# Reading swaps in a minibinder against a DUF1491 family protein

The target is a DUF1491 family protein.

Target sequence: MSEPRVKAGIWVQMALRLGAADGRPGMLLHRGDEDAGGVLVLLRGRMGVVILSQTRDALGRPAWLRATGPDPVDDARADAYVEKQLRFDPDLWVVEFEAPDYLPPFEGTIL

Starting binder sequence: SEEERAEKDRILDKLALLMQKFMSEHGISFEDYAEEIHEADQKLEAGDLSGLQDLADILKEAAEKSGKVSPEKAEAGFKAALKEALQ

This is the structural model for those sequences.
């Protein structure tokens, strides 16, 4: 059984709304493909940025990978990572949340 | 007005968060209903208050389909979320 797919643009809009209410205000850094674009999520805190990329867990369920590793990276490394990903996939959405605890405002498994 | 829009945004933002928390507590995926919630929010942003009933119906439908919480408890949860958002 296939599940209905949330359009990427709608997902991002709802994530931004949740962040605004949850003390994790967000900003859209790059608009991707409205229907099927992937999503990069930057979590900005005092120690720098952690980047989440979409993946699947061992059971095939949606999950997030800390693409830059478990520790925050500086702006230069975060920018370089995002620029590289957009070169390979310009359809990606890129959204940043202020996240002092390095947790996103939306529910999800972070590997 | 900008003040009215800002207050509507604040209420809708908080309501979305509270609905996500209620759904999560009962094992219901908020993401599965994100498009329908978005459409209801757009009605409310346009001043169409039927969007509130749409949100209630979405939560009741989600509860019924999940089998993890009764539609009645979902309606009570929505009313609690709305009350909290209006504070």
């Amino acid at each position: 059984m296939s599940e209905p797919r949330v359009k990427a643009g709608i997902w991002v809009q709802m994530a931004l709304r949740l962040g605004a209410a949850d003390g994790r205000p967000g900003m859209l850094l790059h608009r991707g493909d409205e229907d099927a674009g992937g999503v990069l999520v930057l979590l900005r805190g005092r120690m720098g940025v952690v980047i989440l990329s979409q993946t699947r867990d061992a059971l095939g369920r949606p999950a997030w990978l800390r693409a830059t590793g478990p520790d925050p990276v500086d702006d230069a490394r975060a920018d370089a990572y995002v620029e590289k990903q957009l070169r390979f996939d310009p359809d990606l959405w890129v959204v940043e949340f202020e996240a002092p605890d390095y947790l996103p405002p939306f529910e999800g498994t972070i590997l | 007005s900008e003040e009215e829009r800002a207050e509507k945004d604040r209420i809708l933002d908080k309501l979305a968060l509270l609905m996500q928390k209620f759904m999560s507590e009962h094992g219901i995926s908020f993401e599965d209903y994100a498009e329908e919630i978005h459409e209801a929010d757009q009605k409310l942003e346009a001043g169409d208050l039927s969007g509130l009933q749409d949100l209630a119906d979405i939560l009741k439908e989600a509860a019924e389909k999940s089998g993890k919480v009764s539609p009645e408890k979902a309606e009570a949860g929505f009313k609690a979320a709305l009350k909290e958002a209006l504070q």

Every structure and outcome here is a computed prediction, not a measurement.

## Design 1

Problem: The starting binder is the first reference, and its Leu17 rests against target Ala21 and Asp22. What does Leu17→Ala do to predicted binding?

Solution: It greatly impairs predicted binding. No reliable pose emerges, which suggests that alanine is too short to replace leucine's packing.

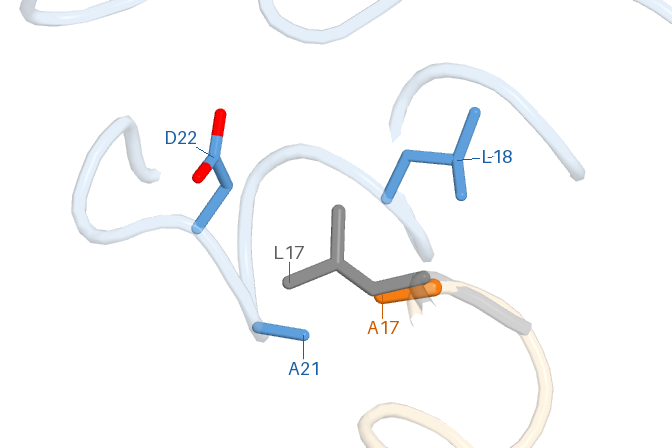
Leu17→Ala laid onto the reference pose near target Leu18, Ala21 and Asp22, with the old side chain gray, the new one orange and target residues blue. Here and below, any dashes link polar atoms that lie close in one sampled model; a bond that most other predictions lack is treated as absent in the text.

## Design 2

Problem: Binder Gln20 touches target Leu18 and hydrogen-bonds to the target backbone at Pro105 and Glu107. Binder Phe30 lies against target Met14 and Leu18. Does Gln20→Tyr with Phe30→Lys improve modelled binding, or is it a liability?

Solution: The pair is a predicted liability, and the binder's placement becomes uncertain. Lost hydrogen bonds or a charge on a nonpolar patch could each be responsible.

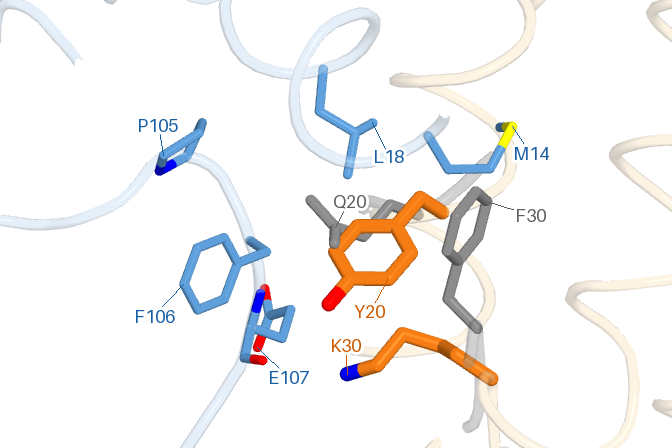
Gln20→Tyr and Phe30→Lys on the reference pose, near target Met14, Leu18, Pro105 and Glu107.

## Design 3

Problem: Binder Asp13 forms a salt bridge with target Arg17, while binder Gln20 bonds to the target's loop backbone. Is the variant with Asp13→Glu and Gln20→Trp a predicted improvement?

Solution: No, it is a large predicted regression, with no dependable pose. Tryptophan probably cannot reproduce glutamine's bonds, though neither swap is tested alone.

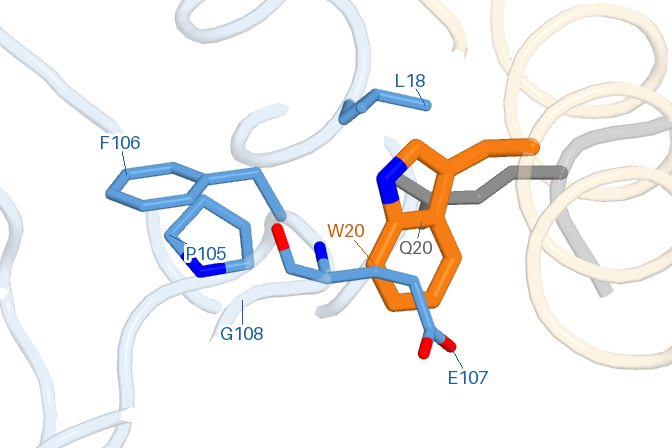
Gln20→Trp on the reference pose, near target Leu18 and Pro105 to Gly108.

## Design 4

Problem: Ala34, on the binder's second helix, only grazes target Val6, Ile10 and Met14. How does Ala34→Leu affect computed binding?

Solution: It greatly enhances computed binding, and this design becomes the reference. The leucine nestles against target Val6, Trp11 and Met14, apparently filling hydrophobic space that alanine leaves empty.

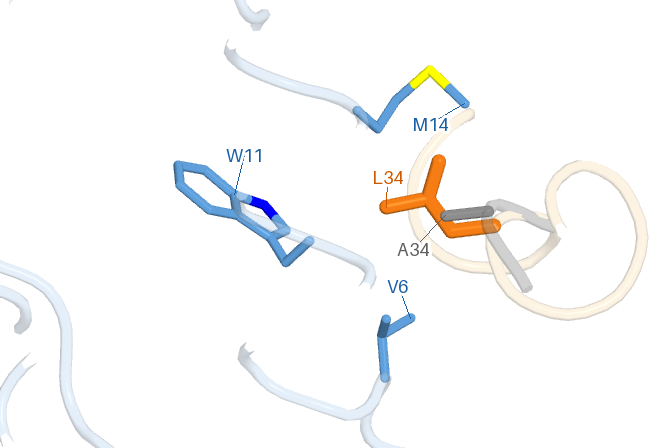
Ala34→Leu with target Val6, Trp11 and Met14.

## Design 5

Problem: Leu12, on the binder's first helix, leans on target Arg17. Is Leu12→Glu expected to improve binding or to be a liability?

Solution: It is a liability in the model. The glutamate gains a salt bridge and a backbone hydrogen bond with target Arg17, so the contacts alone do not explain the decline.

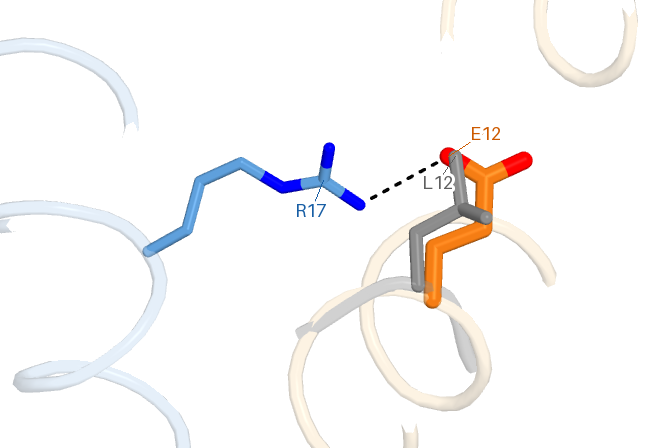
Leu12→Glu beside target Arg17.

## Design 6

Problem: Asp41, on the binder's second helix, forms a salt bridge with target Arg17. Does the Asp41→Phe variant represent an improvement in predicted binding?

Solution: Yes, it is a predicted improvement and becomes the reference, retaining Leu34. The ring lies against target Arg17, while binder Leu12 loses that contact. Arginine's flat head and aliphatic stem may favor a nonpolar partner on this side.

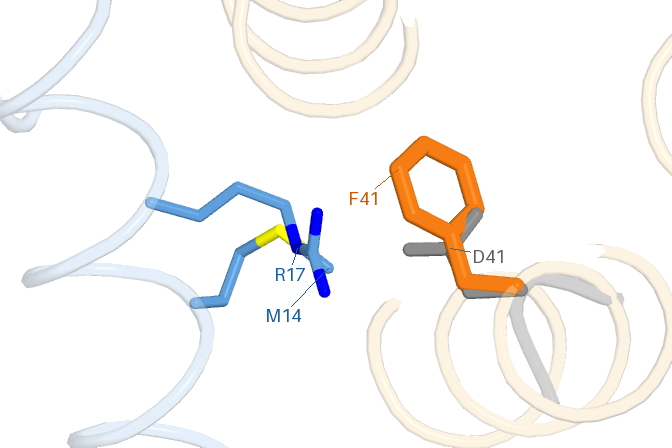
Asp41→Phe with target Met14 and Arg17.

## Design 7

Problem: Binder Leu34 sits among target Val6, Trp11 and Met14. What does Leu34→Arg do to modelled binding?

Solution: It severely impairs modelled binding. No convincing complex forms, probably because burying a charge among these hydrophobic residues is costly.

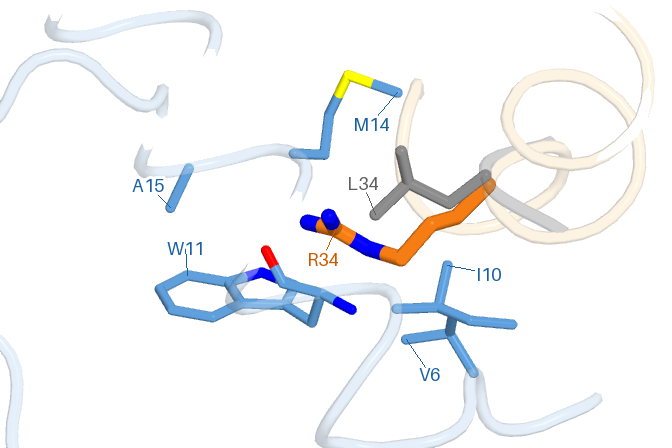
Leu34→Arg on the reference pose, near target Val6, Trp11 and Met14.

## Design 8

Problem: Binder Leu17 contacts target Leu18, Ala21 and Asp22, and binder Ile37 just brushes target Met14. Do Leu17→Phe and Ile37→Phe help predicted binding, or are they a liability?

Solution: Together they are a predicted liability. Binder Phe17 misses target Leu18, binder Phe37 still hardly reaches the target, and binder Gln20 loses its bonds to the target loop. The added bulk may shift the first helix.

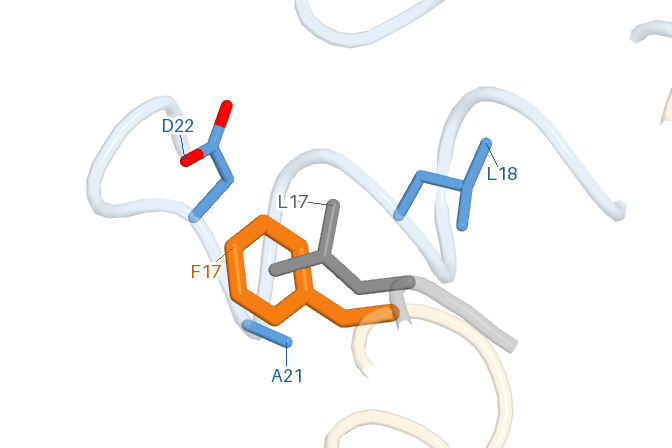
Leu17→Phe with target Leu18, Ala21 and Asp22.

## Design 9

Problem: Binder Asp13 pairs with target Arg17, and binder His38 touches target Ile10. Does combining Asp13→Phe and His38→Thr improve computed binding?

Solution: No, computed binding regresses sharply, and the pose is unresolved. Removing the arginine's polar partner is a plausible cause, but the shorter threonine may contribute.

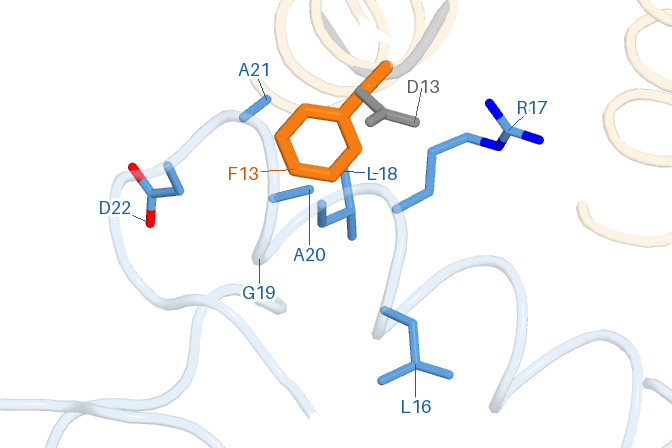
Asp13→Phe on the reference pose, near target Leu16 to Asp22.

## Design 10

Problem: Binder Glu31 touches and hydrogen-bonds to target Trp11. What effect does Glu31→Leu have on predicted binding?

Solution: It leaves predicted binding essentially unchanged, and the reference stays. The leucine meets target Val6 instead, perhaps trading one modest contact for another.

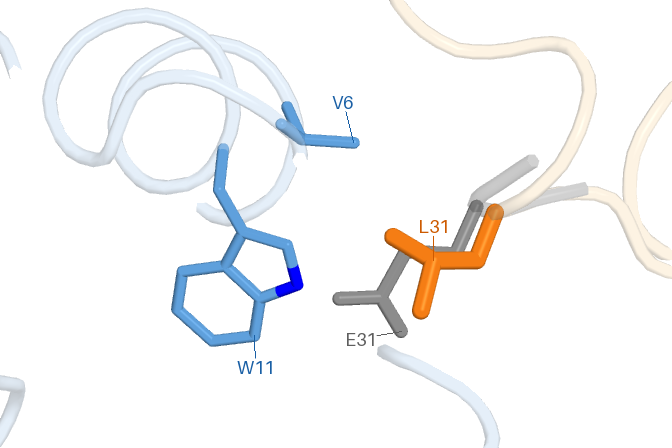
Glu31→Leu with target Val6 and Trp11.

## Design 11

Problem: Binder Ala16 and Phe41 both contact target Arg17. Do Ala16→Leu and Phe41→Leu improve modelled binding or harm it?

Solution: Neither; the pair is about neutral in the model and is not kept. Both leucines reach target Met14 and Arg17, and binder Leu16 adds target Leu18. Binder Phe30 loses target Met14, so gains and losses may cancel.

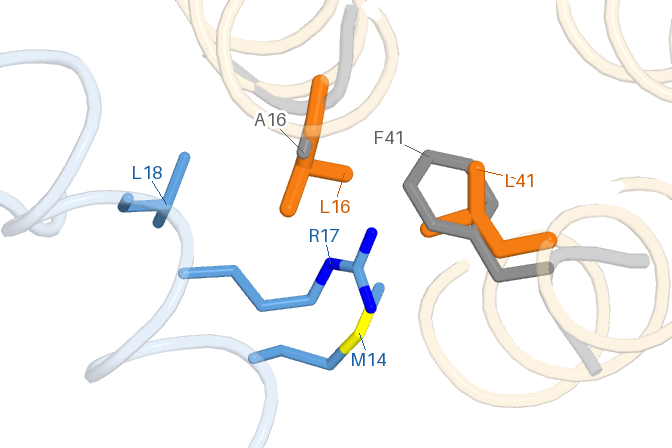
Ala16→Leu and Phe41→Leu with target Met14, Arg17 and Leu18.

## Design 12

Problem: Binder Asp13 lies against target Arg17 in a salt bridge. Is the Asp13→Trp variant expected to bind better?

Solution: No, it is expected to bind far worse, and it cannot be placed reliably. The large ring removes the charge pairing and probably crowds the target helix.

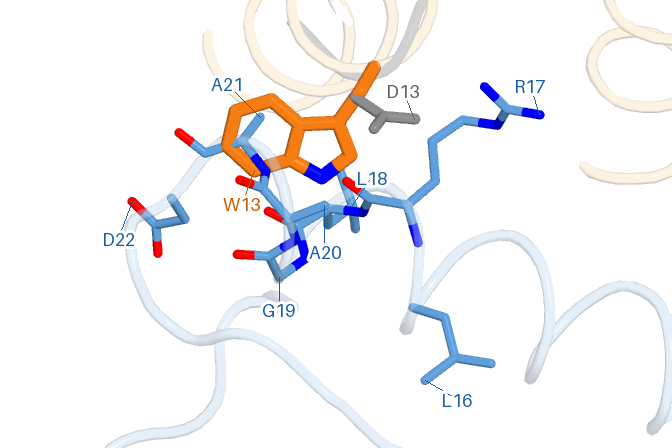
Asp13→Trp on the reference pose, near target Leu16 to Asp22.

## Design 13

Problem: In the reference, binder Phe30 rests on target Met14. What does Phe30→Thr do to computed binding?

Solution: It strongly impairs computed binding. Threonine makes no lasting target contact, and binder Gln20 loses its hold on target Pro105, Phe106 and Glu107. The ring may therefore brace the neighboring interface.

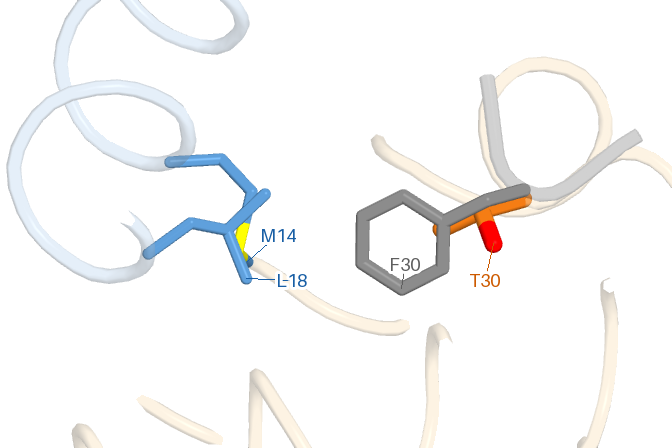
Phe30→Thr with target Met14 and Leu18.

## Design 14

Problem: Binder Leu34 contacts target Val6, Trp11 and Met14, and binder His38, a helical turn away, touches target Ile10. Do Leu34→Met and His38→Tyr improve predicted binding, or are they a liability?

Solution: They improve predicted binding, and both enter the reference. Methionine keeps leucine's partners, while tyrosine spans target Ile10, Gln13 and Met14. Binder Asp9 and Leu12 also pick up target Arg17. Broader coverage of the target helix may explain the gain, though neither swap can take sole credit.

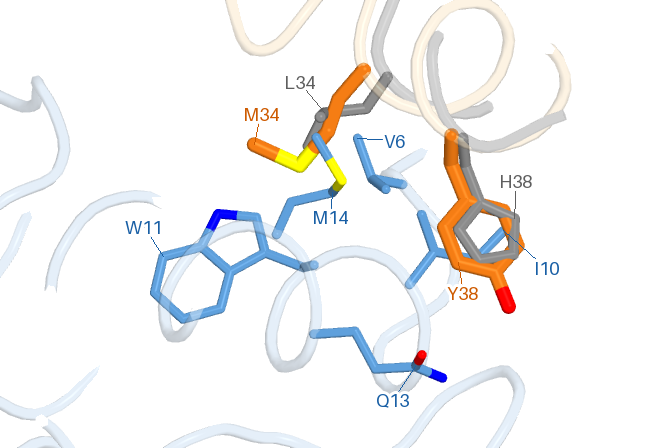
Leu34→Met and His38→Tyr with target Val6, Ile10, Trp11, Gln13 and Met14.

## Design 15

Problem: Binder Gln20 bonds to the backbone of target Pro105 and Glu107, and binder Met34 meets target Val6, Trp11 and Met14. Is Gln20→Asn with Met34→Leu an improvement in modelled binding?

Solution: No, modelled binding regresses. Leucine keeps the same partners, but asparagine touches only target Leu18. The shorter amide seems unable to reach the loop, although the swaps are not separated here.

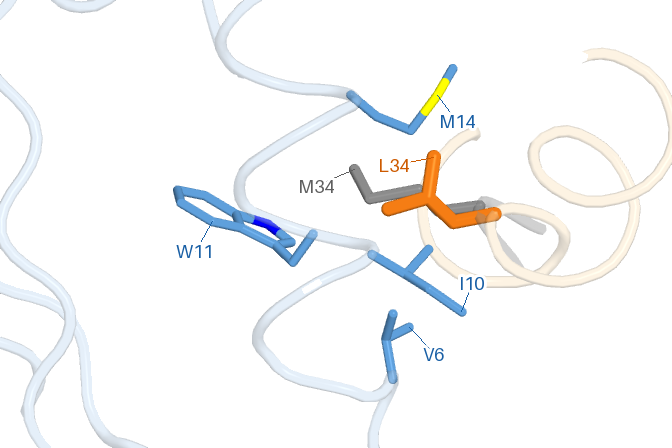
Met34→Leu with target Val6, Ile10, Trp11 and Met14.

## Design 16

Problem: Binder Glu45 forms a salt bridge with target Arg17. How does Glu45→Gln change predicted binding?

Solution: Predicted binding stays about the same, and the reference stands. Glutamine scarcely meets the arginine, so this bridge appears dispensable, perhaps because other binder acids remain nearby.

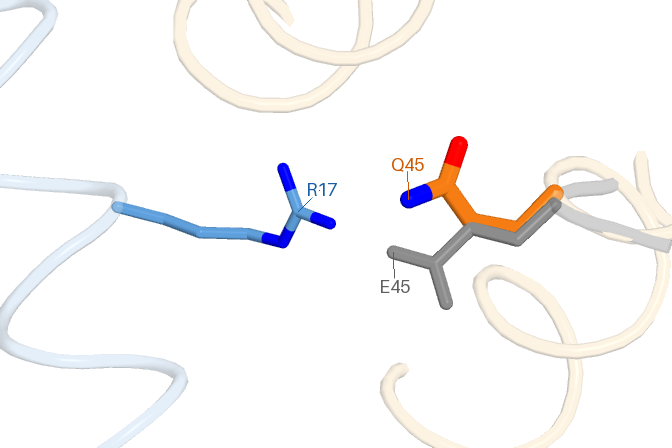
Glu45→Gln beside target Arg17.

## Design 17

Problem: Binder Asp13 pairs with target Arg17 and touches target Ala20. Binder Glu35 contacts target Val6 and Ile10 and bonds to the backbone of target Lys7. Do Asp13→Asn and Glu35→Gln help or hurt computed binding?

Solution: Neither; the computed effect is roughly neutral, and they are not carried forward. Asparagine hydrogen-bonds to target Arg17, apparently standing in for the salt bridge, while glutamine only skims its target neighbors.

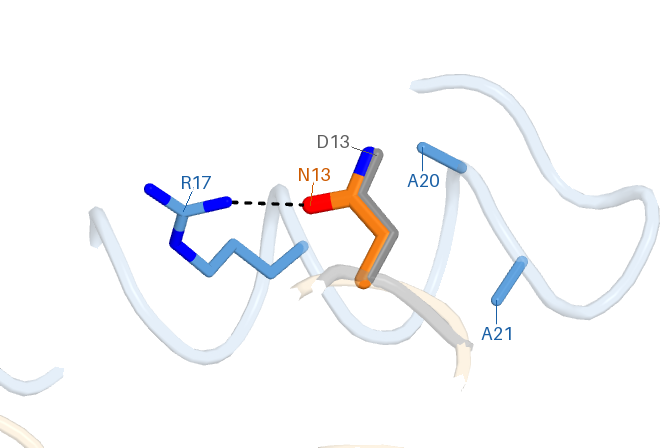
Asp13→Asn with target Arg17, Ala20 and Ala21.

## Design 18

Problem: Binder Asp13 sits against target Ala20 and bridges to target Arg17. Does the Asp13→Val variant represent a predicted improvement?

Solution: No, it is a large predicted regression. Valine fits against target Arg17, Ala20 and Ala21 but offers no polar bond. Since asparagine is tolerated, hydrogen bonding seems to matter more here than charge.

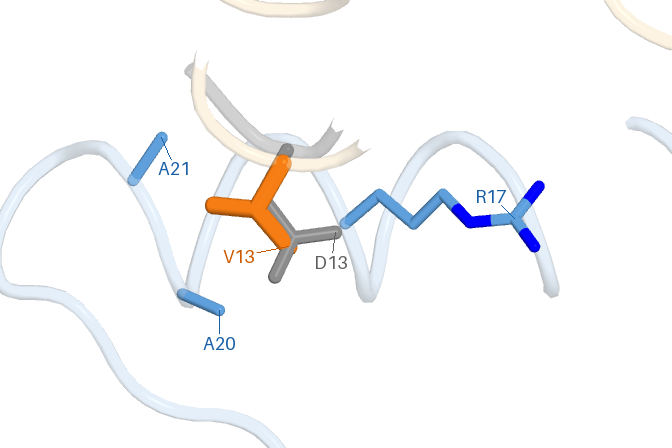
Asp13→Val with target Arg17, Ala20 and Ala21.

## Design 19

Problem: Binder Met34 occupies the patch formed by target Val6, Trp11 and Met14. What does Met34→Trp do to modelled binding?

Solution: It greatly impairs modelled binding. Tryptophan keeps those partners and adds target Ala15, but binder Asp9 and Leu12 lose target Arg17, and binder Leu17 loses target Leu18. The ring may be large enough to lever the first helix out of position.

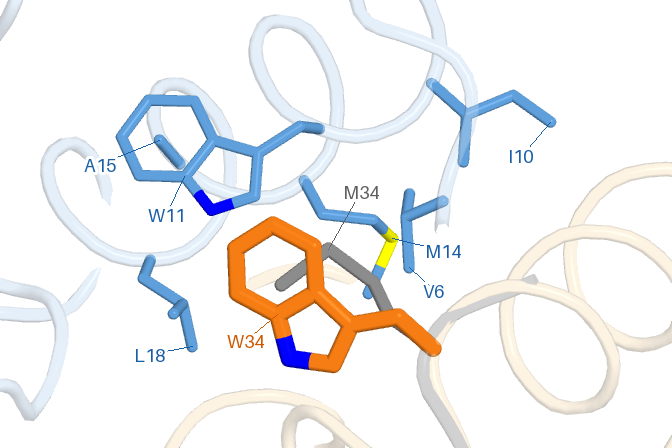
Met34→Trp with target Val6, Trp11, Met14 and Ala15.

## What this target wants from a binder

Design 14 is the best overall. It differs from the start by Ala34→Met, His38→Tyr and Asp41→Phe, has a confidently modelled interface, and is predicted to bind far better.

Final binder sequence: SEEERAEKDRILDKLALLMQKFMSEHGISFEDYMEEIYEAFQKLEAGDLSGLQDLADILKEAAEKSGKVSPEKAEAGFKAALKEALQ

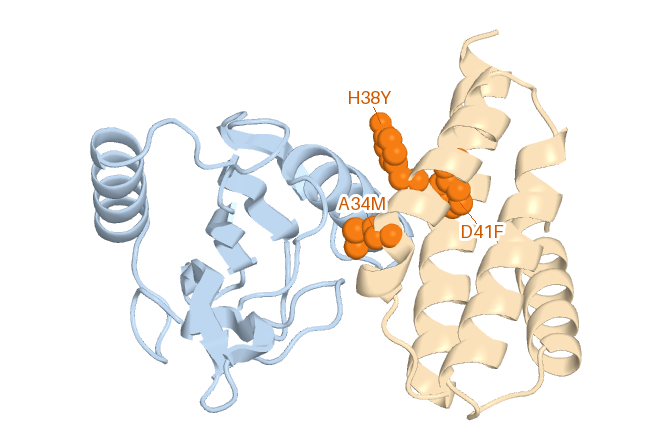
The final complex, with the target pale blue, the binder pale orange and side chains that differ from the start as orange spheres.

On the binder's second helix, the predictions favor a medium-sized hydrophobic residue at position 34, leucine or methionine, against target Val6, Trp11 and Met14. They favor phenylalanine over aspartate at binder position 41, beside target Arg17, and tyrosine at 38 when paired with methionine at 34. Binder Phe30 seems worth keeping, although it has no steady target contact in the final model.

On the first helix, they favor a small polar partner for target Arg17 at position 13, leucine at 12 and 17, and glutamine at 20 to reach the target's loop backbone. Binder positions 31, 35 and 45 appear more forgiving.

The predictions disfavor alanine, arginine or tryptophan at binder position 34, nonpolar residues at 13, and small replacements at 17 or 30. An extra salt bridge or a larger side chain does not by itself bring better predicted binding.